The starting design was an antibody Fv against a substrate-binding domain-containing protein from Thiomicrorhabdus. All structures and outcomes here were computed, and none was measured in an experiment.

Target sequence: MSSLFALCISAFILCSPVRADDILLLCNLNSASPITLSSQQLKRIYTMKTRVWSDGTPITVFTLQTSDPVHKLFTQKLLKTNIYQLDRIWNRLTFSGQGRPPIILDTEEEMLANLKETPGAIGYLSGEIDSSKDLHPIQIREP

Starting design: VH: EVKLLESGPGLVQPSQTLSLTCTVSGFSLNDYFVSWVRQPPGKGLEWIAAISPDGSPVYNSALKSRLSINRDTSKSQVFLKMNSLQTEDTAIYFCTRMLNYSAFDYWGPGTMVTVSS VL: DIQMTQSPPSLSASLGDKVTITCQASQDIDRFLAWYQQKPGKAPRQLIRYPSLRELGTPSRFSGSGSGRDFSFSISNVASEDIASYYCLQVLSGLTFGAGTKLEIK

A model of the two together, with the target as the first chain:
């Protein structure tokens, strides 16, 4: 049995495979405690109605493109809202000047990089990440 | 393959109404904004209007009083009307697709509209 | 309404030069700005968004930076295919193009 084969298996196990309906919600906060949000609180963040974390840090909202399947799962499973209704809210912010829309990224690699470098960021991935000092999973409180 | 194609009258007289059609293929009007951008000869770009996936219009505020945008999703067409044309409205008119206001990602070839007496 | 002041209006460069174009917004637009290229007789193409994020297919010699009100766009190692007009676009509140910069090769 070659050690190369065992290394490939170990690497695969450390990067736990994620089903298409498993979405990891993440934030970049300097917090010692786990972050828990209700589905309603998450929706308020993603509709840009809540603009600061409880510690006063401004929230920077990242999203993937509307056409991205990870974004579709995020909106369906976690936000529980219609993807096109969400786009209308964001577009109205832009055209009315009433607020700042989210920052739209093309890939999960871009998402991870921007989450790591942006204090106060929130975003999502279709997988698990290595622990980061400032990048924490957010748990959603069931209704 | 995503395509957008503008069609219009070419030559129009002042005070008349411009009617432009954008025919799209490769995507649904229920999924994307479609926008109009114009460019007067030798000048820069100006955004005019967009229509949202739910059919709601959005207009450039400086032009809003003269504009109407609507669509027919069964024909994959977007329509722009501009009333009270003036010679300053002479431009190439582009139809373009928008992706969450982050980009105009696909453009038609544009159609020239000349407003002349 | 947000005004975008783009400069210079025209620019002449030699092959291999580095050139820089600037845009200033009339108010803070955070990072909500994009850069477009329009080659003669063609429709515009977006090269960069959120001043520094290159679109797929944008060569790495194109770069952008800035936030708030002041933004820059640079082309390193200018090539003949870079002859075009370049426009910034703010996407925070409505949509406003800069007046454009025409790049010529001398």
């Amino acid at each position: 049995m070659s050690s190369l084969f065992a290394l490939c298996i170990s690497a695969f196990i450390l990067c736990s495979p994620v089903r298409a309906d498993d979405i990891l919600l993440l934030c970049n906060l300097n917090s010692a405690s786990p972050i828990t949000l209700s589905s309603q609180q998450l929706k308020r963040i993603y509709t840009m109605k809540t603009r600061v974390w409880s510690d006063g840090t401004p929230i920077t909202v990242f999203t993937l493109q509307t056409s991205d399947p990870v974004h579709k799962l995020f909106t369906q499973k976690l936000l529980k809202t219609n993807i096109y209704q969400l786009d209308r809210i964001w577009n109205r912010l832009t055209f009315s000047g009433q607020g700042r829309p989210p920052i739209i990224l093309d890939t999960e690699e871009e998402m991870l990089a921007n989450l790591k470098e942006t204090p106060g960021a929130i975003g999502y991935l279709s997988g698990e990440i290595d622990s980061s000092k400032d990048l924490h999973p957010i748990q959603i409180r069931e209704p | 393959e995503v395509k957008l194609l503008e069609s219009g009258p070419g030559l129009v007289q002042p005070s008349q109404t411009l009617s432009l059609t954008c025919t799209v293929s490769g995507f649904s009007l229920n999924d994307y904004f479609v926008s109009w951008v114009r460019q007067p000869p030798g000048k820069g770009l100006e955004w005019i209007a967009a229509i949202s996936p739910d059919g709601s219009p959005v207009y450039n505020s400086a032009l809003k009083s003269r504009l109407s945008i609507n669509r027919d999703t069964s024909k994959s067409q977007v329509f722009l009307k501009m009333n009270s044309l003036q010679t300053e409205d002479t431009a190439i008119y582009f139809c373009t697709r928008m992706l969450n206001y982050s980009a105009f990602d696909y453009w038609g070839p544009g159609t020239m509209v000349t407003v002349s007496s | 309404d947000i005004q975008m002041t783009q400069s210079p209006p025209s620019l002449s460069a030699s092959l291999g030069d580095k050139v820089t174009i600037t845009c200033q917004a009339s108010q803070d637009i955070d990072r909500f700005l994009a850069w477009y290229q329009q080659k003669p007789g063609k429709a515009p193409r977006q090269l960069i968004r959120y001043p520094s994020l290159r679109e797929l297919g944008t060569p790495s010699r194109f770069s952008g930076s800035g936030s708030g009100r002041d933004f820059s766009f640079s082309i390193s190692n200018v090539a003949s295919e870079d002859i075009a007009s370049y426009y910034c676009l703010q996407v925070l509140s409505g949509l406003t193009f800069g007046a454009g910069t025409k790049l010529e090769i001398k």

Numbering runs sequentially along each chain. Target F95, on a helix, lay against heavy-chain W47 and V58 and light-chain L95. Nearby, heavy-chain F33 and Y101 touched target N91, and heavy-chain D54 formed a salt bridge with target R88. The light chain covered the target's stretch from R100 to D106, with a salt bridge at either end.

## Design 1: Heavy-chain 99 and 101

The heavy-chain mutations L to G at position 99 and Y to F at position 101 ranked far lower than the start and were dropped. In CDR-H3, L99 had rested on target Q65 and Y101 on target N91. The variant could not be placed reliably. Glycine may have loosened the loop, or the tyrosine hydroxyl may have mattered.

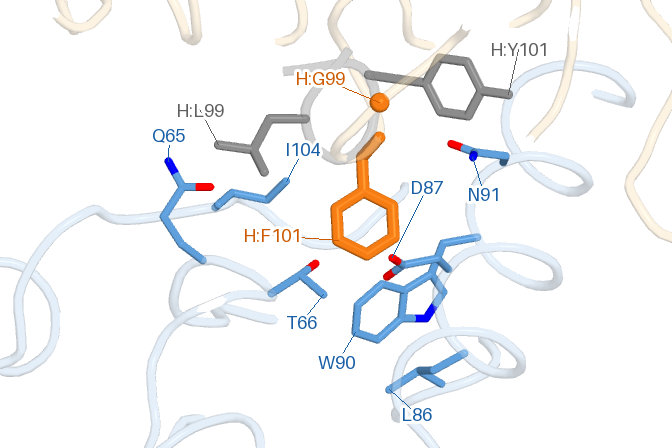
Heavy-chain L to G at 99 and Y to F at 101 near target Q65 and N91, with old side chains gray, new ones orange and target residues blue. In every panel, a dashed line is a polar contact in that particular model; the text goes by what most predictions agree on, which may be fewer bonds.

## Design 2: Heavy-chain 33, light-chain 32

With F to N at heavy-chain position 33 and F to E at light-chain position 32, predicted affinity was far lower, so the start was retained. The heavy-chain ring had touched target N91, and the light-chain ring target P101 and I103. No dependable binding mode emerged, perhaps because too much ring surface was lost.

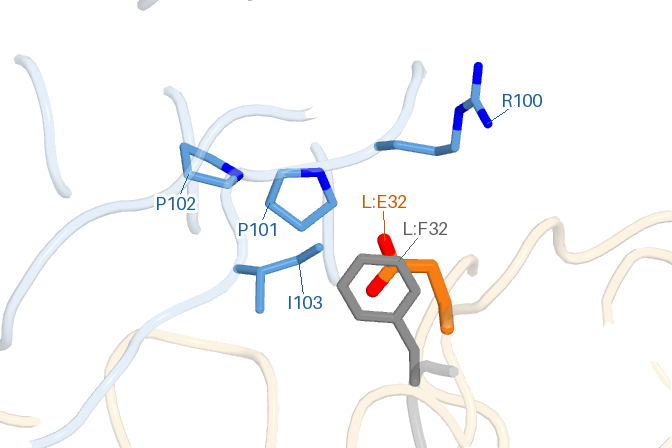
Light-chain F to E at 32, beside target P101 and I103.

## Design 3: Light-chain 31

Mutating R to K at light-chain position 31 left the ranking about level and was not adopted. Arginine had leaned on target I103, whereas lysine found no lasting partner. That contact appeared dispensable, or was offset by gains elsewhere.

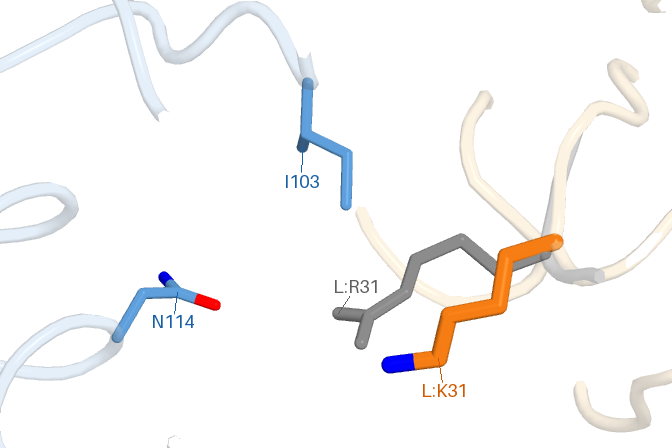
Light-chain R to K at 31, with target I103 and N114.

## Design 4: Heavy-chain 53

P to R at heavy-chain position 53 outperformed the start in silico, giving the best design so far. Proline had made no stable contact from this CDR-H2 site. The long, positive arginine reached target D87 and formed a salt bridge, the likely source of the gain.

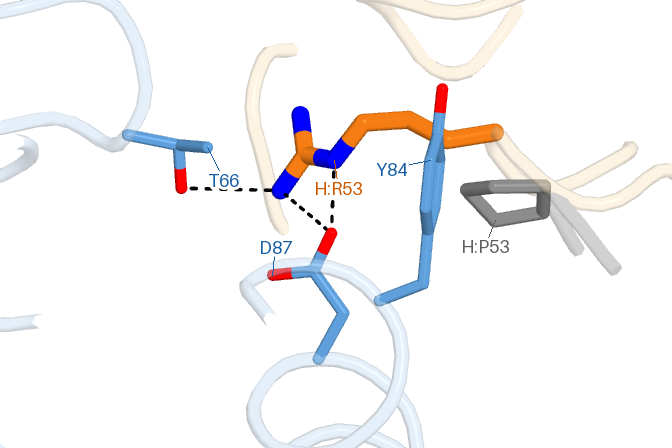
Heavy-chain P to R at 53, with target T66, Y84 and D87.

## Design 5: Heavy-chain 58

V to Y at heavy-chain position 58 ranked higher than the best design so far and was carried forward. Valine had touched only target F95, while tyrosine spanned both F95 and N91. The broad ring probably covered this face of the helix more fully.

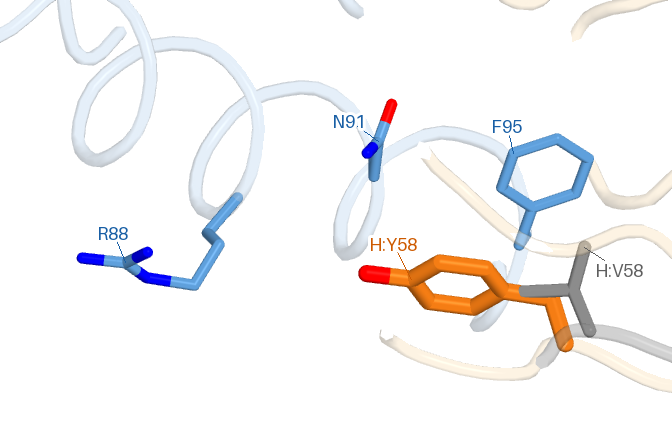
Heavy-chain V to Y at 58, with target N91 and F95.

## Design 6: Heavy-chain 33 and 100, light-chain 50

This design combined heavy-chain F to L at position 33 and N to M at position 100 with light-chain Y to H at position 50. It was expected to be a much weaker binder and was set aside. Leucine touched target F95 in place of N91. Methionine found new packing but lost asparagine's hydrogen bond to target Q65, and histidine lost tyrosine's bond to the target I104 backbone. Those polar losses may have contributed, though no mutation was tested alone.

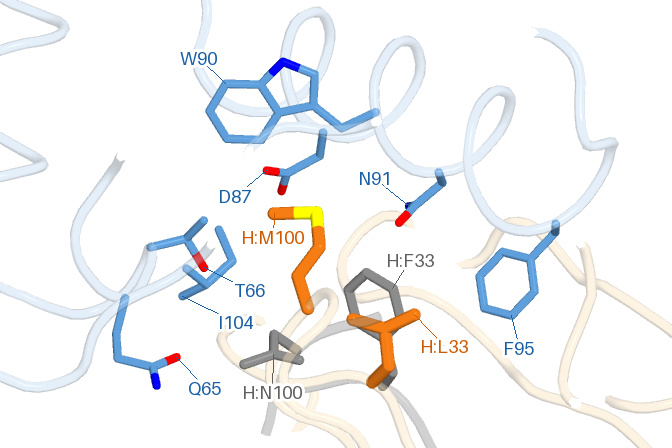
Heavy-chain N to M at 100 and F to L at 33, with target Q65, W90, N91 and F95.

## Design 7: Heavy-chain 33 and 52, light-chain 28

Heavy-chain F to Y at position 33 and S to R at position 52, with light-chain D to S at position 28, ranked far lower and were discarded. The tyrosine gained hydrogen bonds to target N91 and T94, but the arginine only grazed the helix, and the serine lost aspartate's salt bridge to target R100. The binder shifted, and heavy-chain W47 left target F95. The new bonds apparently could not compensate.

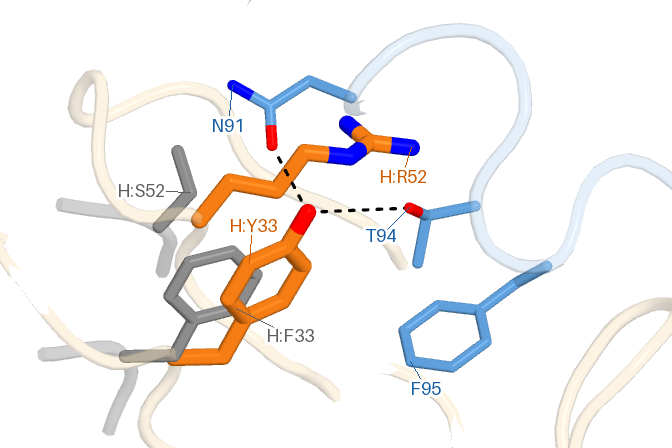
Heavy-chain F to Y at 33 and S to R at 52 near target N91, T94 and F95, with the old binder overlaid on the new pose.

## Design 8: Heavy-chain 98

M to V at heavy-chain position 98 was expected to hurt, so methionine stayed. Its long, flexible side chain had reached target F95 from CDR-H3. Valine made no persistent contact, presumably being too short.

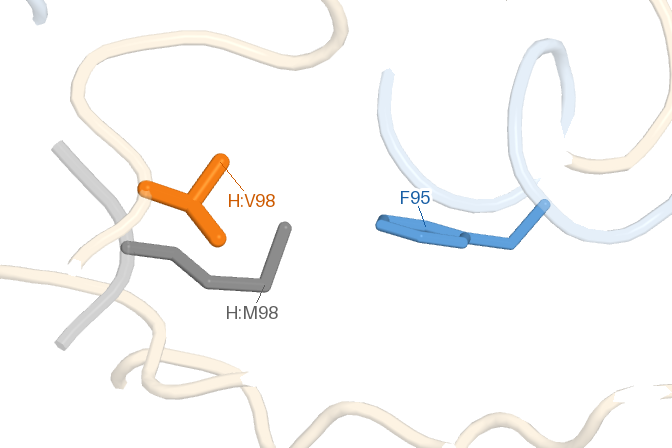
Heavy-chain M to V at 98, with target F95.

## Design 9: Heavy-chain 53, light-chain 92

R to E at heavy-chain position 53 and L to Q at light-chain position 92 sharply lowered predicted affinity, and neither was kept. Arginine had paired with target D87 and touched T66 and Y84, while leucine had lain against target R100. The variant's placement was uncertain. Repulsion between glutamate and target D87 was a plausible cause, though glutamine may have contributed.

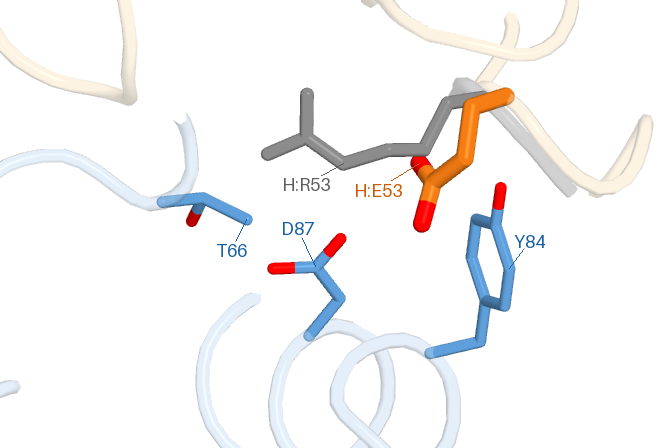
Heavy-chain R to E at 53, overlaid on the earlier pose, with target T66, Y84 and D87.

## Design 10: Light-chain 30 and 32

The light-chain mutations D to E at position 30 and F to H at position 32 ranked higher, and both entered the best design so far. Glutamate preserved the salt bridge to target R100 and added packing against it. Histidine gave up target I103 but kept a ring against target P101 and hydrogen-bonded to its backbone. Either change in CDR-L1 could explain the gain.

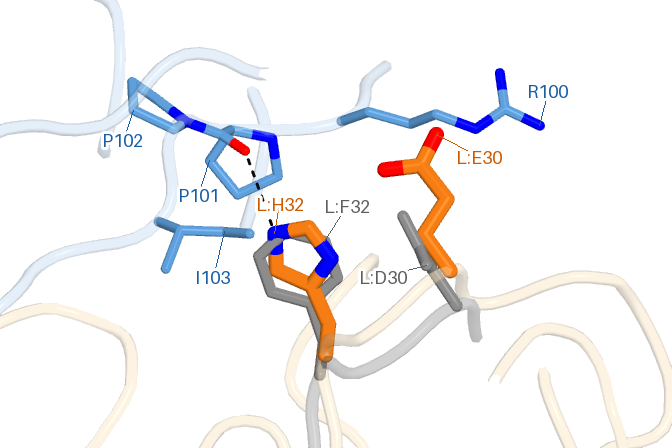
Light-chain F to H at 32 and D to E at 30, with target R100, P101 and I103.

## Design 11: Light-chain 53

L to Y at light-chain position 53 underperformed in silico and was dropped. Leucine had only brushed target L105, E110 and N114, whereas tyrosine hydrogen-bonded to target N114 and E117. These contacts did not explain the decline.

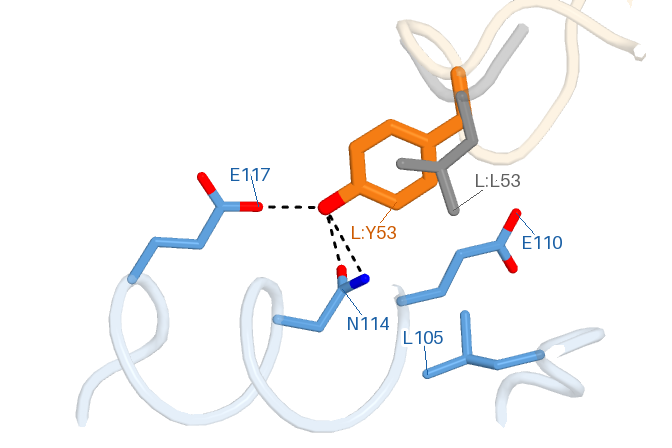
Light-chain L to Y at 53, with target E110, N114 and E117.

## Design 12: Heavy-chain 58

After Y to L at heavy-chain position 58, predicted affinity was far lower, so tyrosine remained. Leucine held target F95 but missed N91, as valine had, and heavy-chain F33 and A50 also lost touch with target F95. Hydrophobicity alone seemed insufficient without the ring's reach.

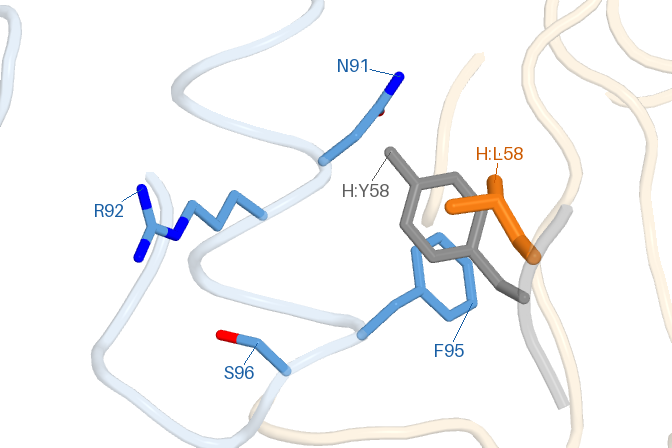
Heavy-chain Y to L at 58, with target N91, R92 and F95.

## Design 13: Heavy-chain 30 and 103, light-chain 92

Heavy-chain N to T at position 30 and A to R at position 103 came with light-chain L to F at position 92. The result was expected to be a stronger binder and became the best design so far. Heavy-chain position 30 had no stable contact before or after. Arginine formed a salt bridge to target D106, where alanine had had no partner. Phenylalanine kept leucine's contact with target R100, added G99, and made a backbone-to-backbone hydrogen bond with R100. The credit could not be divided among the mutations.

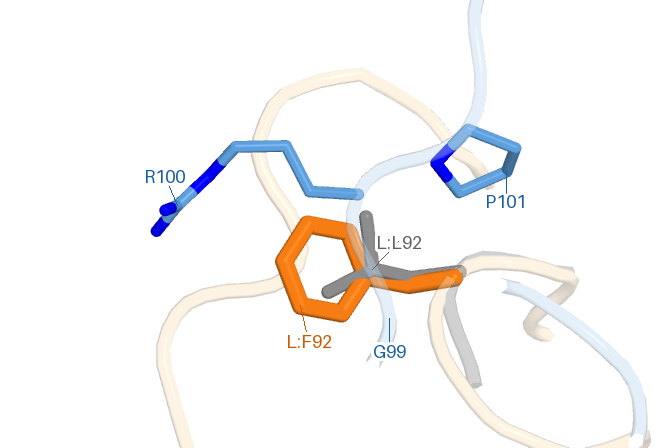
Light-chain L to F at 92, with target G99, R100 and P101.

## Design 14: Light-chain 95

L to V at light-chain position 95 made little difference to predicted affinity, and leucine was retained. Both side chains touched target F95, suggesting that a smaller aliphatic residue could do the same job.

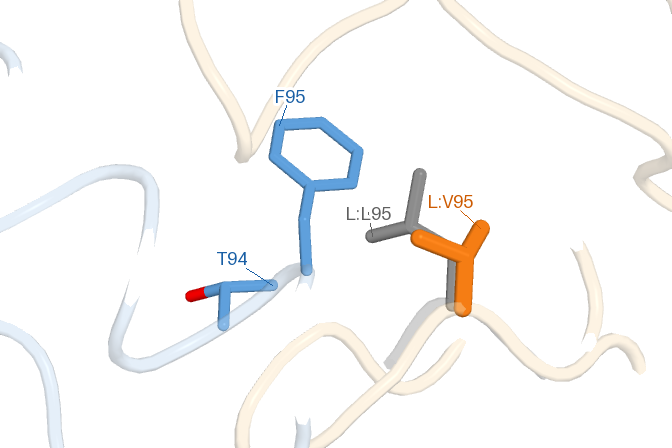
Light-chain L to V at 95, with target T94 and F95.

## Design 15: Heavy-chain 50

A to W at heavy-chain position 50 was expected to hurt greatly and was rejected. Alanine had sat against target F95. Tryptophan kept that contact and hydrogen-bonded to target N91, but heavy-chain F33 and M98 lost their hold on target F95. The bulky indole probably crowded a site that was already filled.

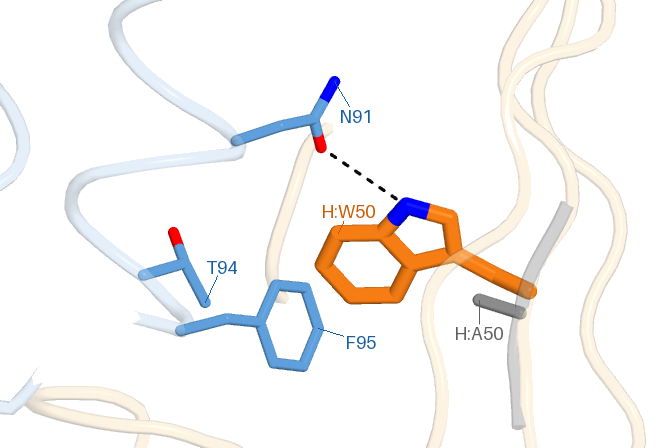
Heavy-chain A to W at 50, with target N91, T94 and F95.

## Design 16: Light-chain 93

S to A at light-chain position 93 ranked about even with the best design so far and was not taken up. Serine's hydrogen bond to the target G97 backbone gave way to simple packing on that residue, so the hydroxyl seemed optional.

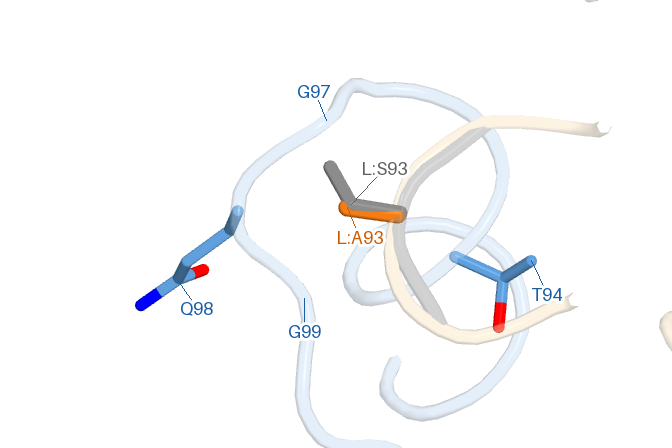
Light-chain S to A at 93, with target G97 and Q98.

## What the predictions favored

Design 13 was the overall best and ranked far higher than the start. It carried heavy-chain T30, R53, Y58 and R103, and light-chain E30, H32 and F92.

Final design: VH: EVKLLESGPGLVQPSQTLSLTCTVSGFSLTDYFVSWVRQPPGKGLEWIAAISRDGSPYYNSALKSRLSINRDTSKSQVFLKMNSLQTEDTAIYFCTRMLNYSRFDYWGPGTMVTVSS VL: DIQMTQSPPSLSASLGDKVTITCQASQDIERHLAWYQQKPGKAPRQLIRYPSLRELGTPSRFSGSGSGRDFSFSISNVASEDIASYYCLQVFSGLTFGAGTKLEIK

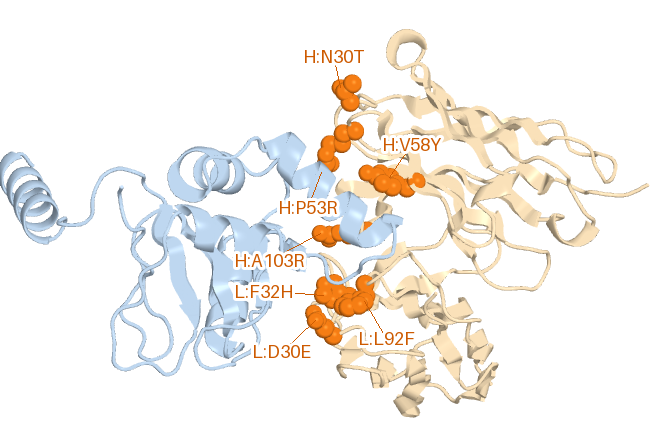
The final complex, with the target pale blue, the binder pale orange and side chains that differ from the start as orange spheres.

The predictions favored a close hydrophobic fit around target F95, made by heavy-chain F33, W47, A50, Y58, M98 and Y101 and light-chain L95. On the heavy chain, single mutations supported an aromatic ring at 58, a long side chain at 98 and a small one at 50.

Around that core they favored complementary charges, most clearly heavy-chain R53 opposite target D87. Heavy-chain R103 at target D106 and light-chain E30 at target R100 fitted the pattern, though each arrived with other mutations. Along the target's stretch from R100 to I104, the best design combined ring packing with hydrogen bonds to the backbone, through light-chain H32, Y50 and F92 and heavy-chain Y101.

The changes to avoid, by these predictions, were bulk at heavy-chain 50, smaller aliphatic residues at heavy-chain 58 or 98, tyrosine at light-chain 53 and probably an acid facing target D87. Every replacement of heavy-chain F33 also ranked far lower, although none was made alone. New hydrogen bonds did not ensure higher predicted affinity, particularly when packing around target F95 was lost.